Interviewer: The target is a head decoration protein from Gammaproteobacteria: MTASSSVTTFSPDNLIAGHTPPIANDTGTLITGQNLARGAVLGRIAASGKLNLCVNTAVDGSDVPVGILVEAIDASAADKICQLYVGGCFHSDELVWDATFNTDPEKVAAFDGTPIVLR

The starting binder is a nanobody: QVQLQESGGGLVQPGGSLRLSCTASESISDLRYIGWYRQISGKERELVARIRIGKDKIDYSDSVKGRFTITRDNTKNTVYLQMNSLKRGDTAVYYCNALGPGFSSGGTIWGQGTQVTVSS

Predicted structure:
């Protein structure tokens, strides 16, 4: 088992905004029921450690963003292993947010104190 | 990595009170959140109370609102859970839980738990 990831992801899309700070990736388990695009902002459910779309009103711990989904993934029928950016510089307007993040200040501040920088 | 140590559990009669403490090995002001989950026998862990650091937002589960209060003392790196009007259904192992910045997968921090038993 590995996601050794041999995938070096210099994506050709507009998500990555720069090289400072450097991109850092991690893996996680996207929980059943999720079907998410590249750039989705992810939260982590405290009890299980699994990832879902970050929902600002959640009370399970997944209201706190922990990363940005690297590639689109469909976990609608089962949990799926996914990759997430946990550091790097990204265009804020290319992120995919749940509707509960409904103001720009909420989005801009969402990664304060983390190695992710939005531009 | 931050380590969490709970204390304050015990046996209490219905209607009684307990105060739980959770002391972090490092500053709690650097955490994304810190709070309490509980595991009632035969069930999954569930949120009890949580402070989102930075937003100064406090969340409680519906089953404890009005009876439990979470507070923090940054100078002692400690959060407290004051549990009043305890019911038999509050019997559980209570775990301190926290999230810091920059966690890898597998990601949150748990204490070892402290037993609370409400029995007459």
């Amino acid at each position: 088992m590995t996601a050794s990831s041999s995938v070096t992801t210099f994506s050709p899309d507009n998500l990555i905004a720069g090289h400072t700070p450097p991109i850092a990736n991690d893996t996680g388990t996207l929980i059943t029921g999720q079907n998410l695009a590249r750039g989705a902002v992810l939260g982590r459910i405290a009890a299980s450690g699994k990832l879902n779309l970050c929902v600002n009103t959640a009370v399970d711990g997944s209201d706190v963003p922990v990363g940005i989904l690297v590639e689109a993934i469909d976990a609608s029928a089962a949990d799926k292993i996914c990759q997430l950016y946990v550091g790097g510089c990204f265009h804020s307007d290319e992120l995919v947010w749940d509707a509960t993040f409904n103001t720009d200040p909420e989005k801009v501040a969402a990664f304060d104190g983390t190695p992710i920088v939005l531009r | 990595q931050v380590q969490l140590q709970e204390s304050g559990g015990g046996l209490v009669q219905p209607g009684g009170s307990l105060r739980l403490s959770c002391t972090a090995s490092e500053s709690i002001s650097d955490l994304r959140y810190i709070g309490w989950y509980r595991q009632i026998s035969g069930k999954e862990r569930e949120l009890v109370a949580r402070i989102r650091i930075g937003k100064d937002k406090i969340d409680y589960s519906d089953s404890v609102k009005g009876r439990f209060t979470i507070t923090r003392d940054n100078t002692k790196n400690t959060v407290y859970l004051q549990m009043n009007s305890l019911k038999r259904g509050d019997t559980a192992v209570y775990y301190c839980n926290a999230l810091g910045p920059g966690f890898s997968s597998g990601g949150t921090i748990w204490g070892q738990g402290t037993q609370v038993t409400v029995s007459s």

Where do they meet?

Designer: Mostly along target loops. Binder Arg32, Tyr33 and Leu99 gather around target Val64, binder Arg50 and Arg52 form salt bridges with target Asp63, and binder Tyr37 and Trp110 rest against target Ala46. Numbering is sequential along each chain, not by an antibody scheme. Every structure and binding outcome here is computed, and none is measured.

Interviewer: What happens in the first trial, p.Arg50Tyr?

Designer: Arg50, in the binder's CDR2 loop, pairs with target Asp63. Predicted binding is greatly reduced. No reliable pose emerges, so tyrosine's contacts are unknown, but losing the charge pair is a plausible cause.

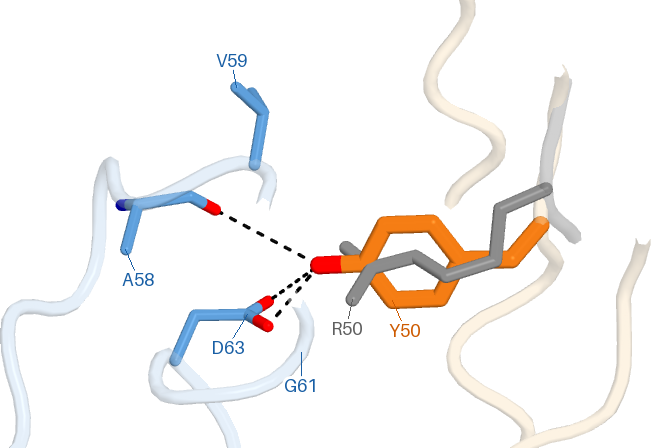
The p.Arg50Tyr replacement, with the old side chain gray, the new one orange, and target Ala58, Val59, Gly61 and Asp63 blue. Here and below, any dashes link polar atoms that lie close in one sampled model; only those that persist from model to model count as bonds in the text.

Interviewer: And p.Lys55Arg, in the same loop?

Designer: Lys55 hydrogen-bonds to target Asn56. The replacement leaves predicted binding essentially unchanged and is not kept. Arginine only grazes target Asn56, Phe101 and Glu106, apparently offering no advantage.

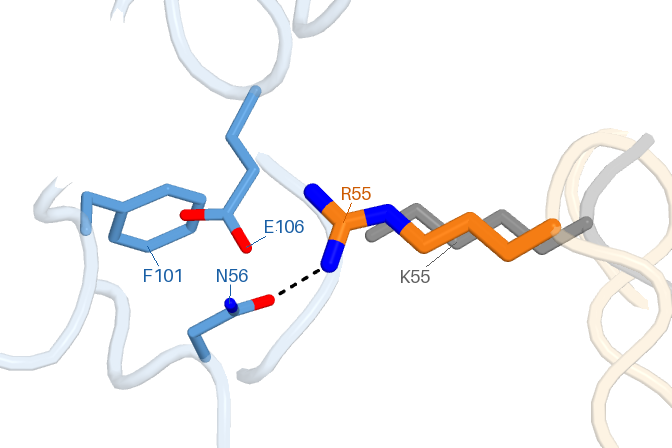
Binder p.Lys55Arg beside target Asn56, Phe101 and Glu106.

Interviewer: What about p.Lys57Arg?

Designer: This CDR2 lysine has no lasting target contact. Predicted binding is improved, and Arg57 enters the working design. It forms a salt bridge with target Asp63 and hydrogen bonds to the backbone of target Asn56 and Ala58. Its broad guanidinium group probably reaches several partners more easily than lysine's amine.

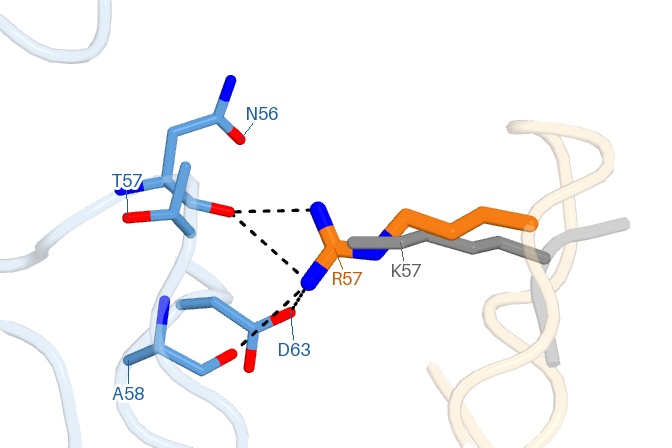
Binder p.Lys57Arg with target Asn56, Thr57, Ala58 and Asp63.

Interviewer: In CDR3, how does p.Pro101Phe fare?

Designer: Binder Pro101 just brushes target Gly113, Thr114 and Pro115. Phenylalanine improves predicted binding and is carried forward. It lies against target Gly113, where the absence of a side chain likely lets a flat ring approach the backbone.

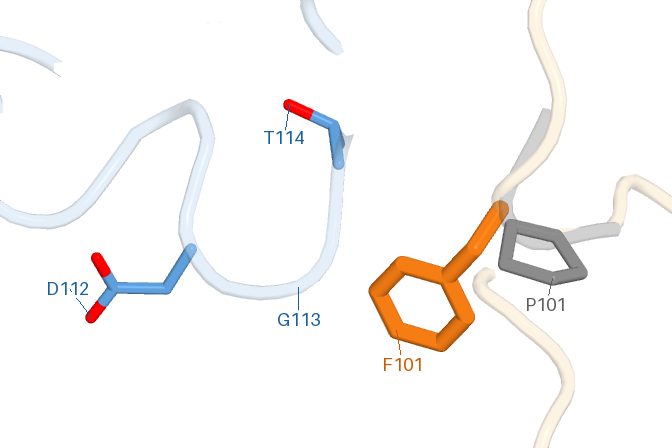
Binder p.Pro101Phe near target Asp112, Gly113 and Thr114.

Interviewer: What does p.Arg52Asn do?

Designer: In the working design, CDR2's Arg52 pairs with target Asp63 and leans on target Val64. Predicted binding is about the same, so arginine stays. Asparagine hydrogen-bonds to that aspartate, and binder Lys55 gains a bond to its backbone, which may compensate.

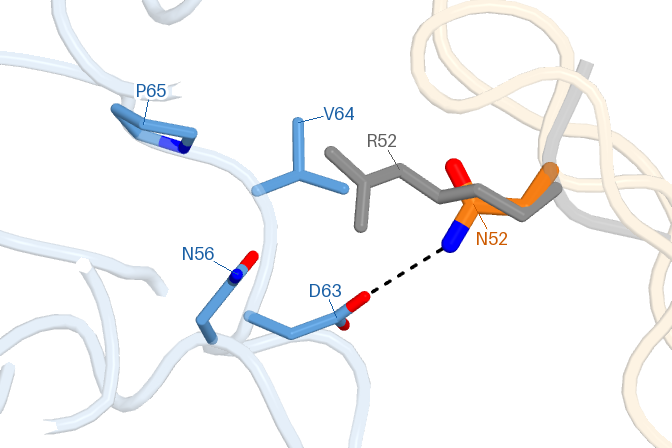
Binder p.Arg52Asn with target Asn56, Asp63, Val64 and Pro65.

Interviewer: And p.Asn97Asp?

Designer: Asn97, at the start of CDR3, has only glancing contact with target Ala46. Predicted binding is sharply reduced. Aspartate touches just as lightly, but other contacts go, including binder Arg57's bond to target Ala58. A negative charge may be poorly accommodated here.

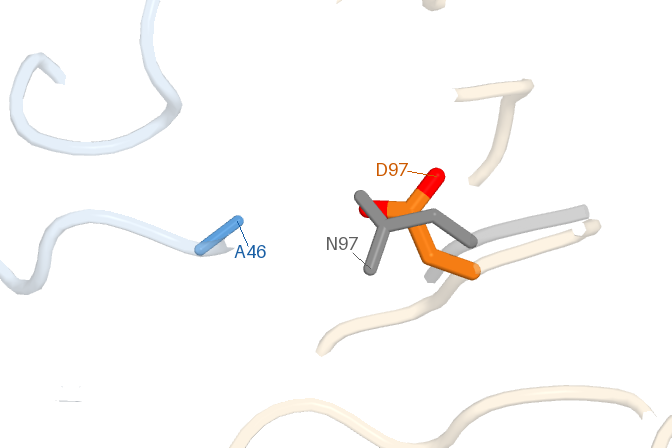
Binder p.Asn97Asp beside target Ala46.

Interviewer: What comes of p.Ser105Gly?

Designer: The backbone of this CDR3 serine hydrogen-bonds to target Asp26. Glycine reduces predicted binding. That bond disappears and the residue merely skims target Arg44 and Val66, although binder Gly106 gains a backbone bond to target Arg44. Extra flexibility may let the loop settle differently.

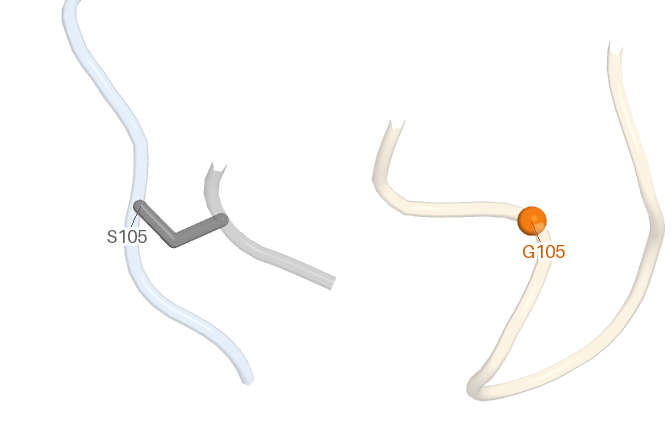
Binder p.Ser105Gly, with the old binder overlaid on the new pose and no target residue near enough to draw.

Interviewer: How about p.Arg50Leu?

Designer: Arg50 still has its salt bridge to target Asp63. There is a large reduction in predicted binding. Leucine scarcely reaches target Gly61, and binder Arg52 comes away from target Val64. A short hydrocarbon presumably cannot stand in for the charge pair.

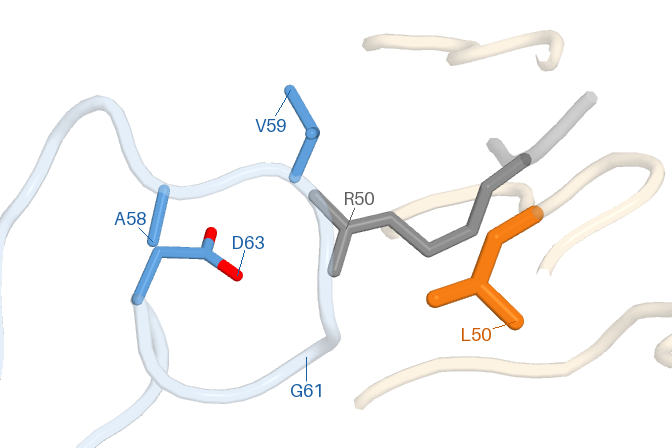
Binder p.Arg50Leu with target Ala58, Val59, Gly61 and Asp63.

Interviewer: What does p.Lys55Arg do in the present working design?

Designer: Lys55 now only brushes target Glu106. This time predicted binding is reduced. Arginine makes faint contacts, while binder Arg57 loses its bond to target Ala58 and binder Asp59 leaves target Val59. The bulkier group may disturb its neighbours now that Arg57 is engaged.

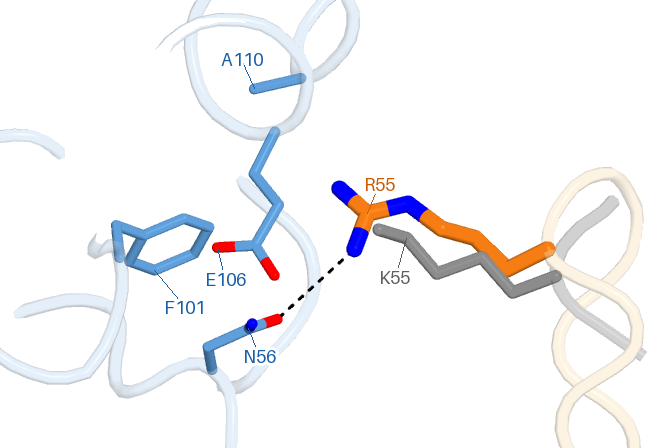
Binder p.Lys55Arg near target Asn56, Phe101, Glu106 and Ala110.

Interviewer: And p.Thr108Asn?

Designer: Thr108, late in CDR3, sits against target Ala46. Predicted binding is improved, and the working design takes Asn108. It keeps that contact and adds a hydrogen bond to the alanine's backbone. Binder Phe103 also shifts from target Pro115 onto target Asp26, Arg44 and Leu84. Both the amide's reach and this repacking may contribute.

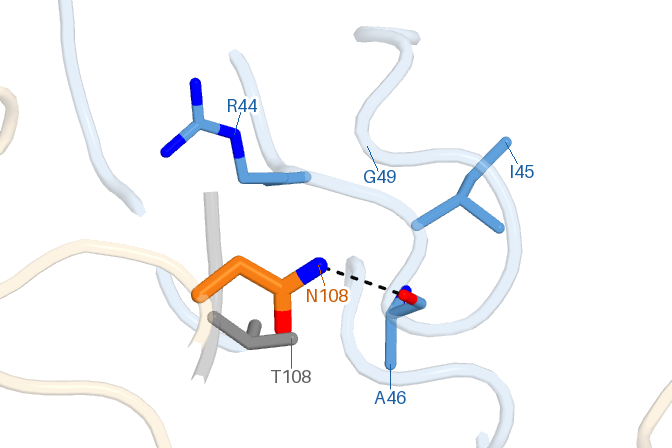
Binder p.Thr108Asn with target Arg44, Ile45, Ala46 and Gly49.

Interviewer: What follows from p.Asn97Gly?

Designer: Asn97 still only grazes target Ala46. With glycine, predicted binding is greatly reduced. It has no stable contact, and binder Tyr37, Ser104 and Asn108 lose hydrogen bonds to the target. Taken with the aspartate result, this suggests that Asn97 supports the surrounding binding surface.

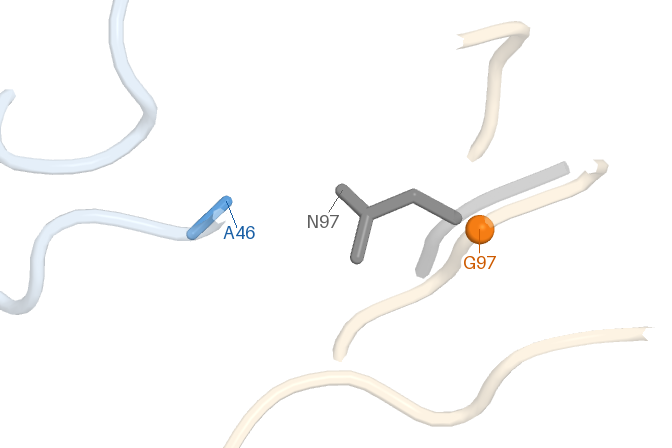
Binder p.Asn97Gly beside target Ala46.

Interviewer: How does p.Arg50His fare?

Designer: It replaces an arginine paired with target Asp63, and predicted binding is reduced. Histidine lightly touches target Ala46, while binder Arg52 and Lys55 find new bonds to the target backbone. Shorter and mostly neutral, it probably cannot supply the missing salt bridge.

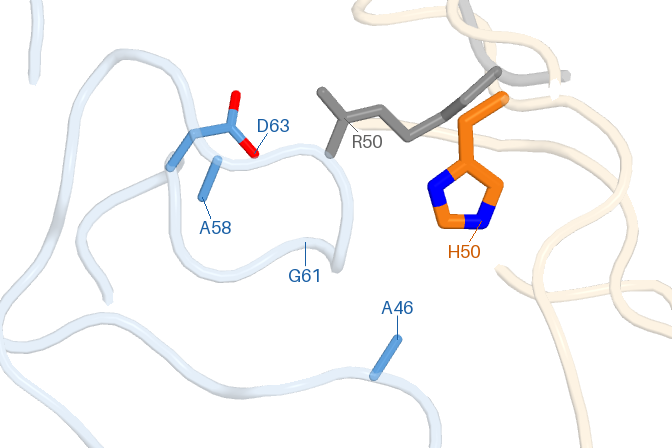
Binder p.Arg50His with target Ala46, Ala58, Gly61 and Asp63.

Interviewer: What about p.Ser105Arg?

Designer: By now Ser105 has no persistent target contact. Arginine strongly reduces predicted binding. It hardly meets target Asp26, binder Ser104 loses its bond to that residue, and binder Phe103 leaves target Arg44 and Leu84. As with glycine, a changed loop shape is a likely explanation.

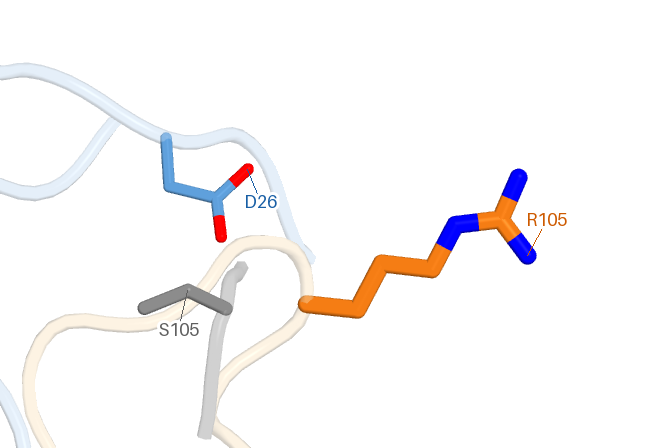
Binder p.Ser105Arg near target Asp26, with the old binder overlaid on the new pose.

Interviewer: And p.Arg52Asn, with Asn108 in place?

Designer: Arg52 still contacts target Asp63 and Val64. Here predicted binding is reduced. Asparagine again hydrogen-bonds to the aspartate, but binder Lys55 gains no bond, and binder Asn108 loses its packing against target Ala46. That difference may explain why the earlier tolerance does not carry over.

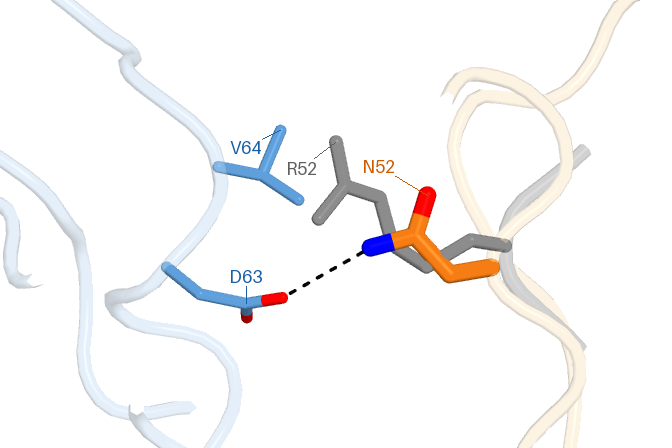
Binder p.Arg52Asn beside target Asp63 and Val64.

Interviewer: In CDR1, what does p.Tyr33Asp do?

Designer: Tyr33 covers target Gly61 and Val64. Predicted binding is much reduced. Aspartate retains only a trace of the valine contact, and binder Trp110 loses its bond to target Ala46. A small charged group seems ill suited to this nonpolar patch.

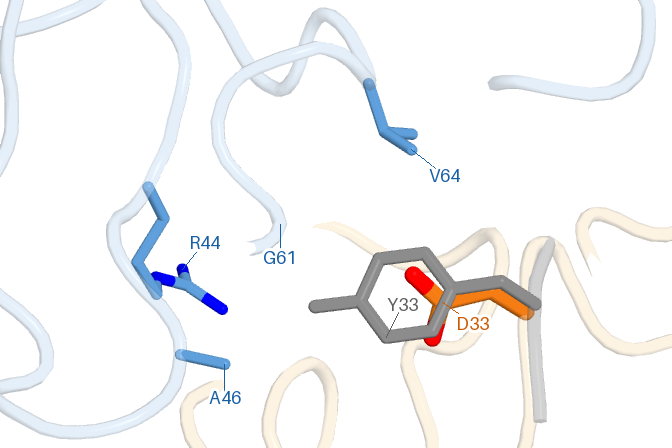
Binder p.Tyr33Asp with target Arg44, Ala46, Gly61 and Val64.

Interviewer: What of p.Arg50Leu on this working design?

Designer: Arg50 remains paired with target Asp63. Once more, predicted binding is greatly reduced. Leucine finds no steady partner, and new target backbone bonds from binder Arg52 and Lys55 apparently cannot offset the lost salt bridge.

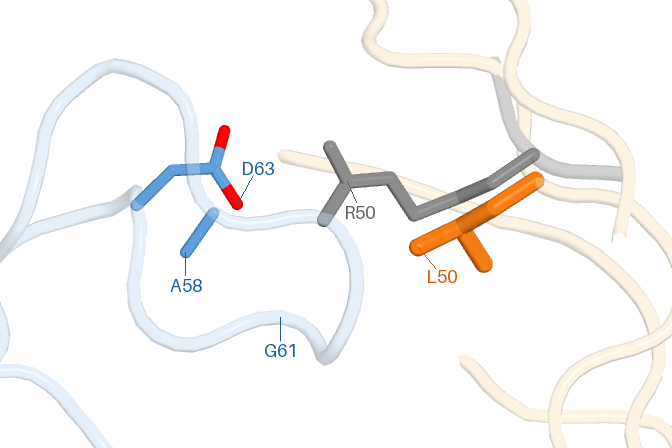
Binder p.Arg50Leu near target Ala58, Gly61 and Asp63.

Interviewer: And p.Arg52Leu?

Designer: Arg52 offers charge to target Asp63 and packing to target Val64. Leucine reduces predicted binding. It only skims both, and binder Arg57 loses its bond to target Asn56. The position seems to favor reach combined with a polar tip.

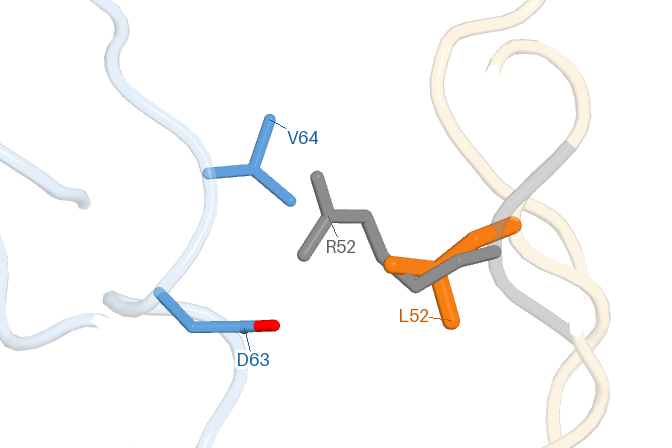
Binder p.Arg52Leu beside target Asp63 and Val64.

Interviewer: What happens with p.Phe101Gly?

Designer: Binder Phe101 now rests on target Gly113 and Thr114. Predicted binding is reduced. Glycine keeps only marginal contact with target Gly113, and nothing else changes appreciably, which points to the ring's packing as the useful feature.

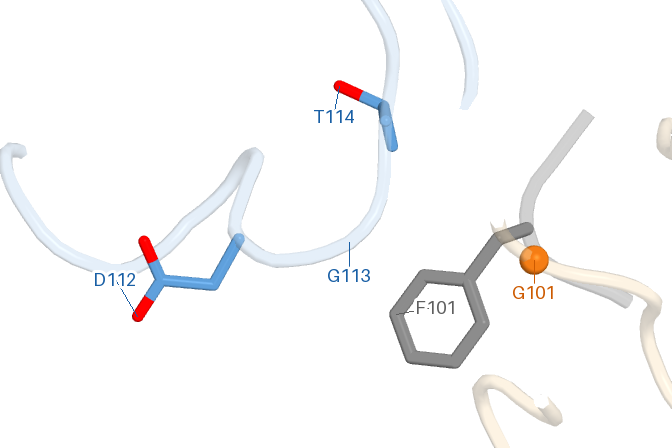
Binder p.Phe101Gly with target Asp112, Gly113 and Thr114.

Interviewer: How about p.Asn108Trp?

Designer: Asn108 lies against target Ala46 and bonds to its backbone. Predicted binding is severely reduced. The pose is too uncertain to assign contacts, though the large indole may simply not fit where threonine and asparagine do.

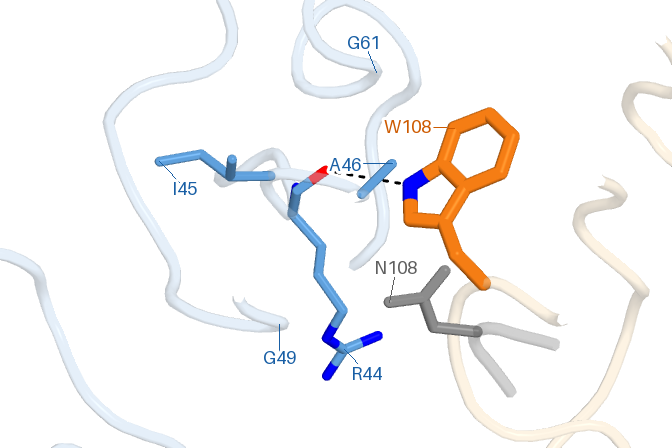
Binder p.Asn108Trp with target Arg44, Ile45, Ala46, Gly49 and Gly61.

Interviewer: Which design is best overall?

Designer: The one carrying p.Lys57Arg + p.Pro101Phe + p.Thr108Asn. Its predicted binding is greatly improved over the start, and its interface is modelled with confidence.

Its sequence is: QVQLQESGGGLVQPGGSLRLSCTASESISDLRYIGWYRQISGKERELVARIRIGKDRIDYSDSVKGRFTITRDNTKNTVYLQMNSLKRGDTAVYYCNALGFGFSSGGNIWGQGTQVTVSS

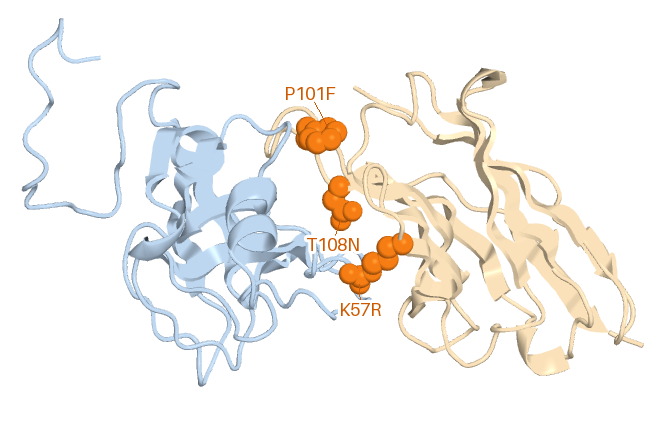
The whole final complex, with the target pale blue, the binder pale orange and side chains that differ from the start as orange spheres.

Interviewer: What does this target want from a binder?

Designer: The predictions favor positive charge around target Asp63, supplied by binder arginines 50, 52 and 57. They favor aromatic rings near target glycines, with binder Tyr33 on target Gly61 and Val64, and binder Phe101 on target Gly113 and Thr114. At binder position 108, they favor a compact amide that bonds to the backbone of target Ala46. Binder Arg32, Tyr37, Leu47, Leu99, Phe103, Ser104 and Trp110 also line the interface, though no trial replaces them.

The predictions argue against removing Arg50, shortening Arg52 in the final setting, putting aspartate at 33 or placing tryptophan at 108. They also favor keeping binder Lys55, Asn97 and Ser105, which make little direct contact in the final design but appear to keep their neighbours in position.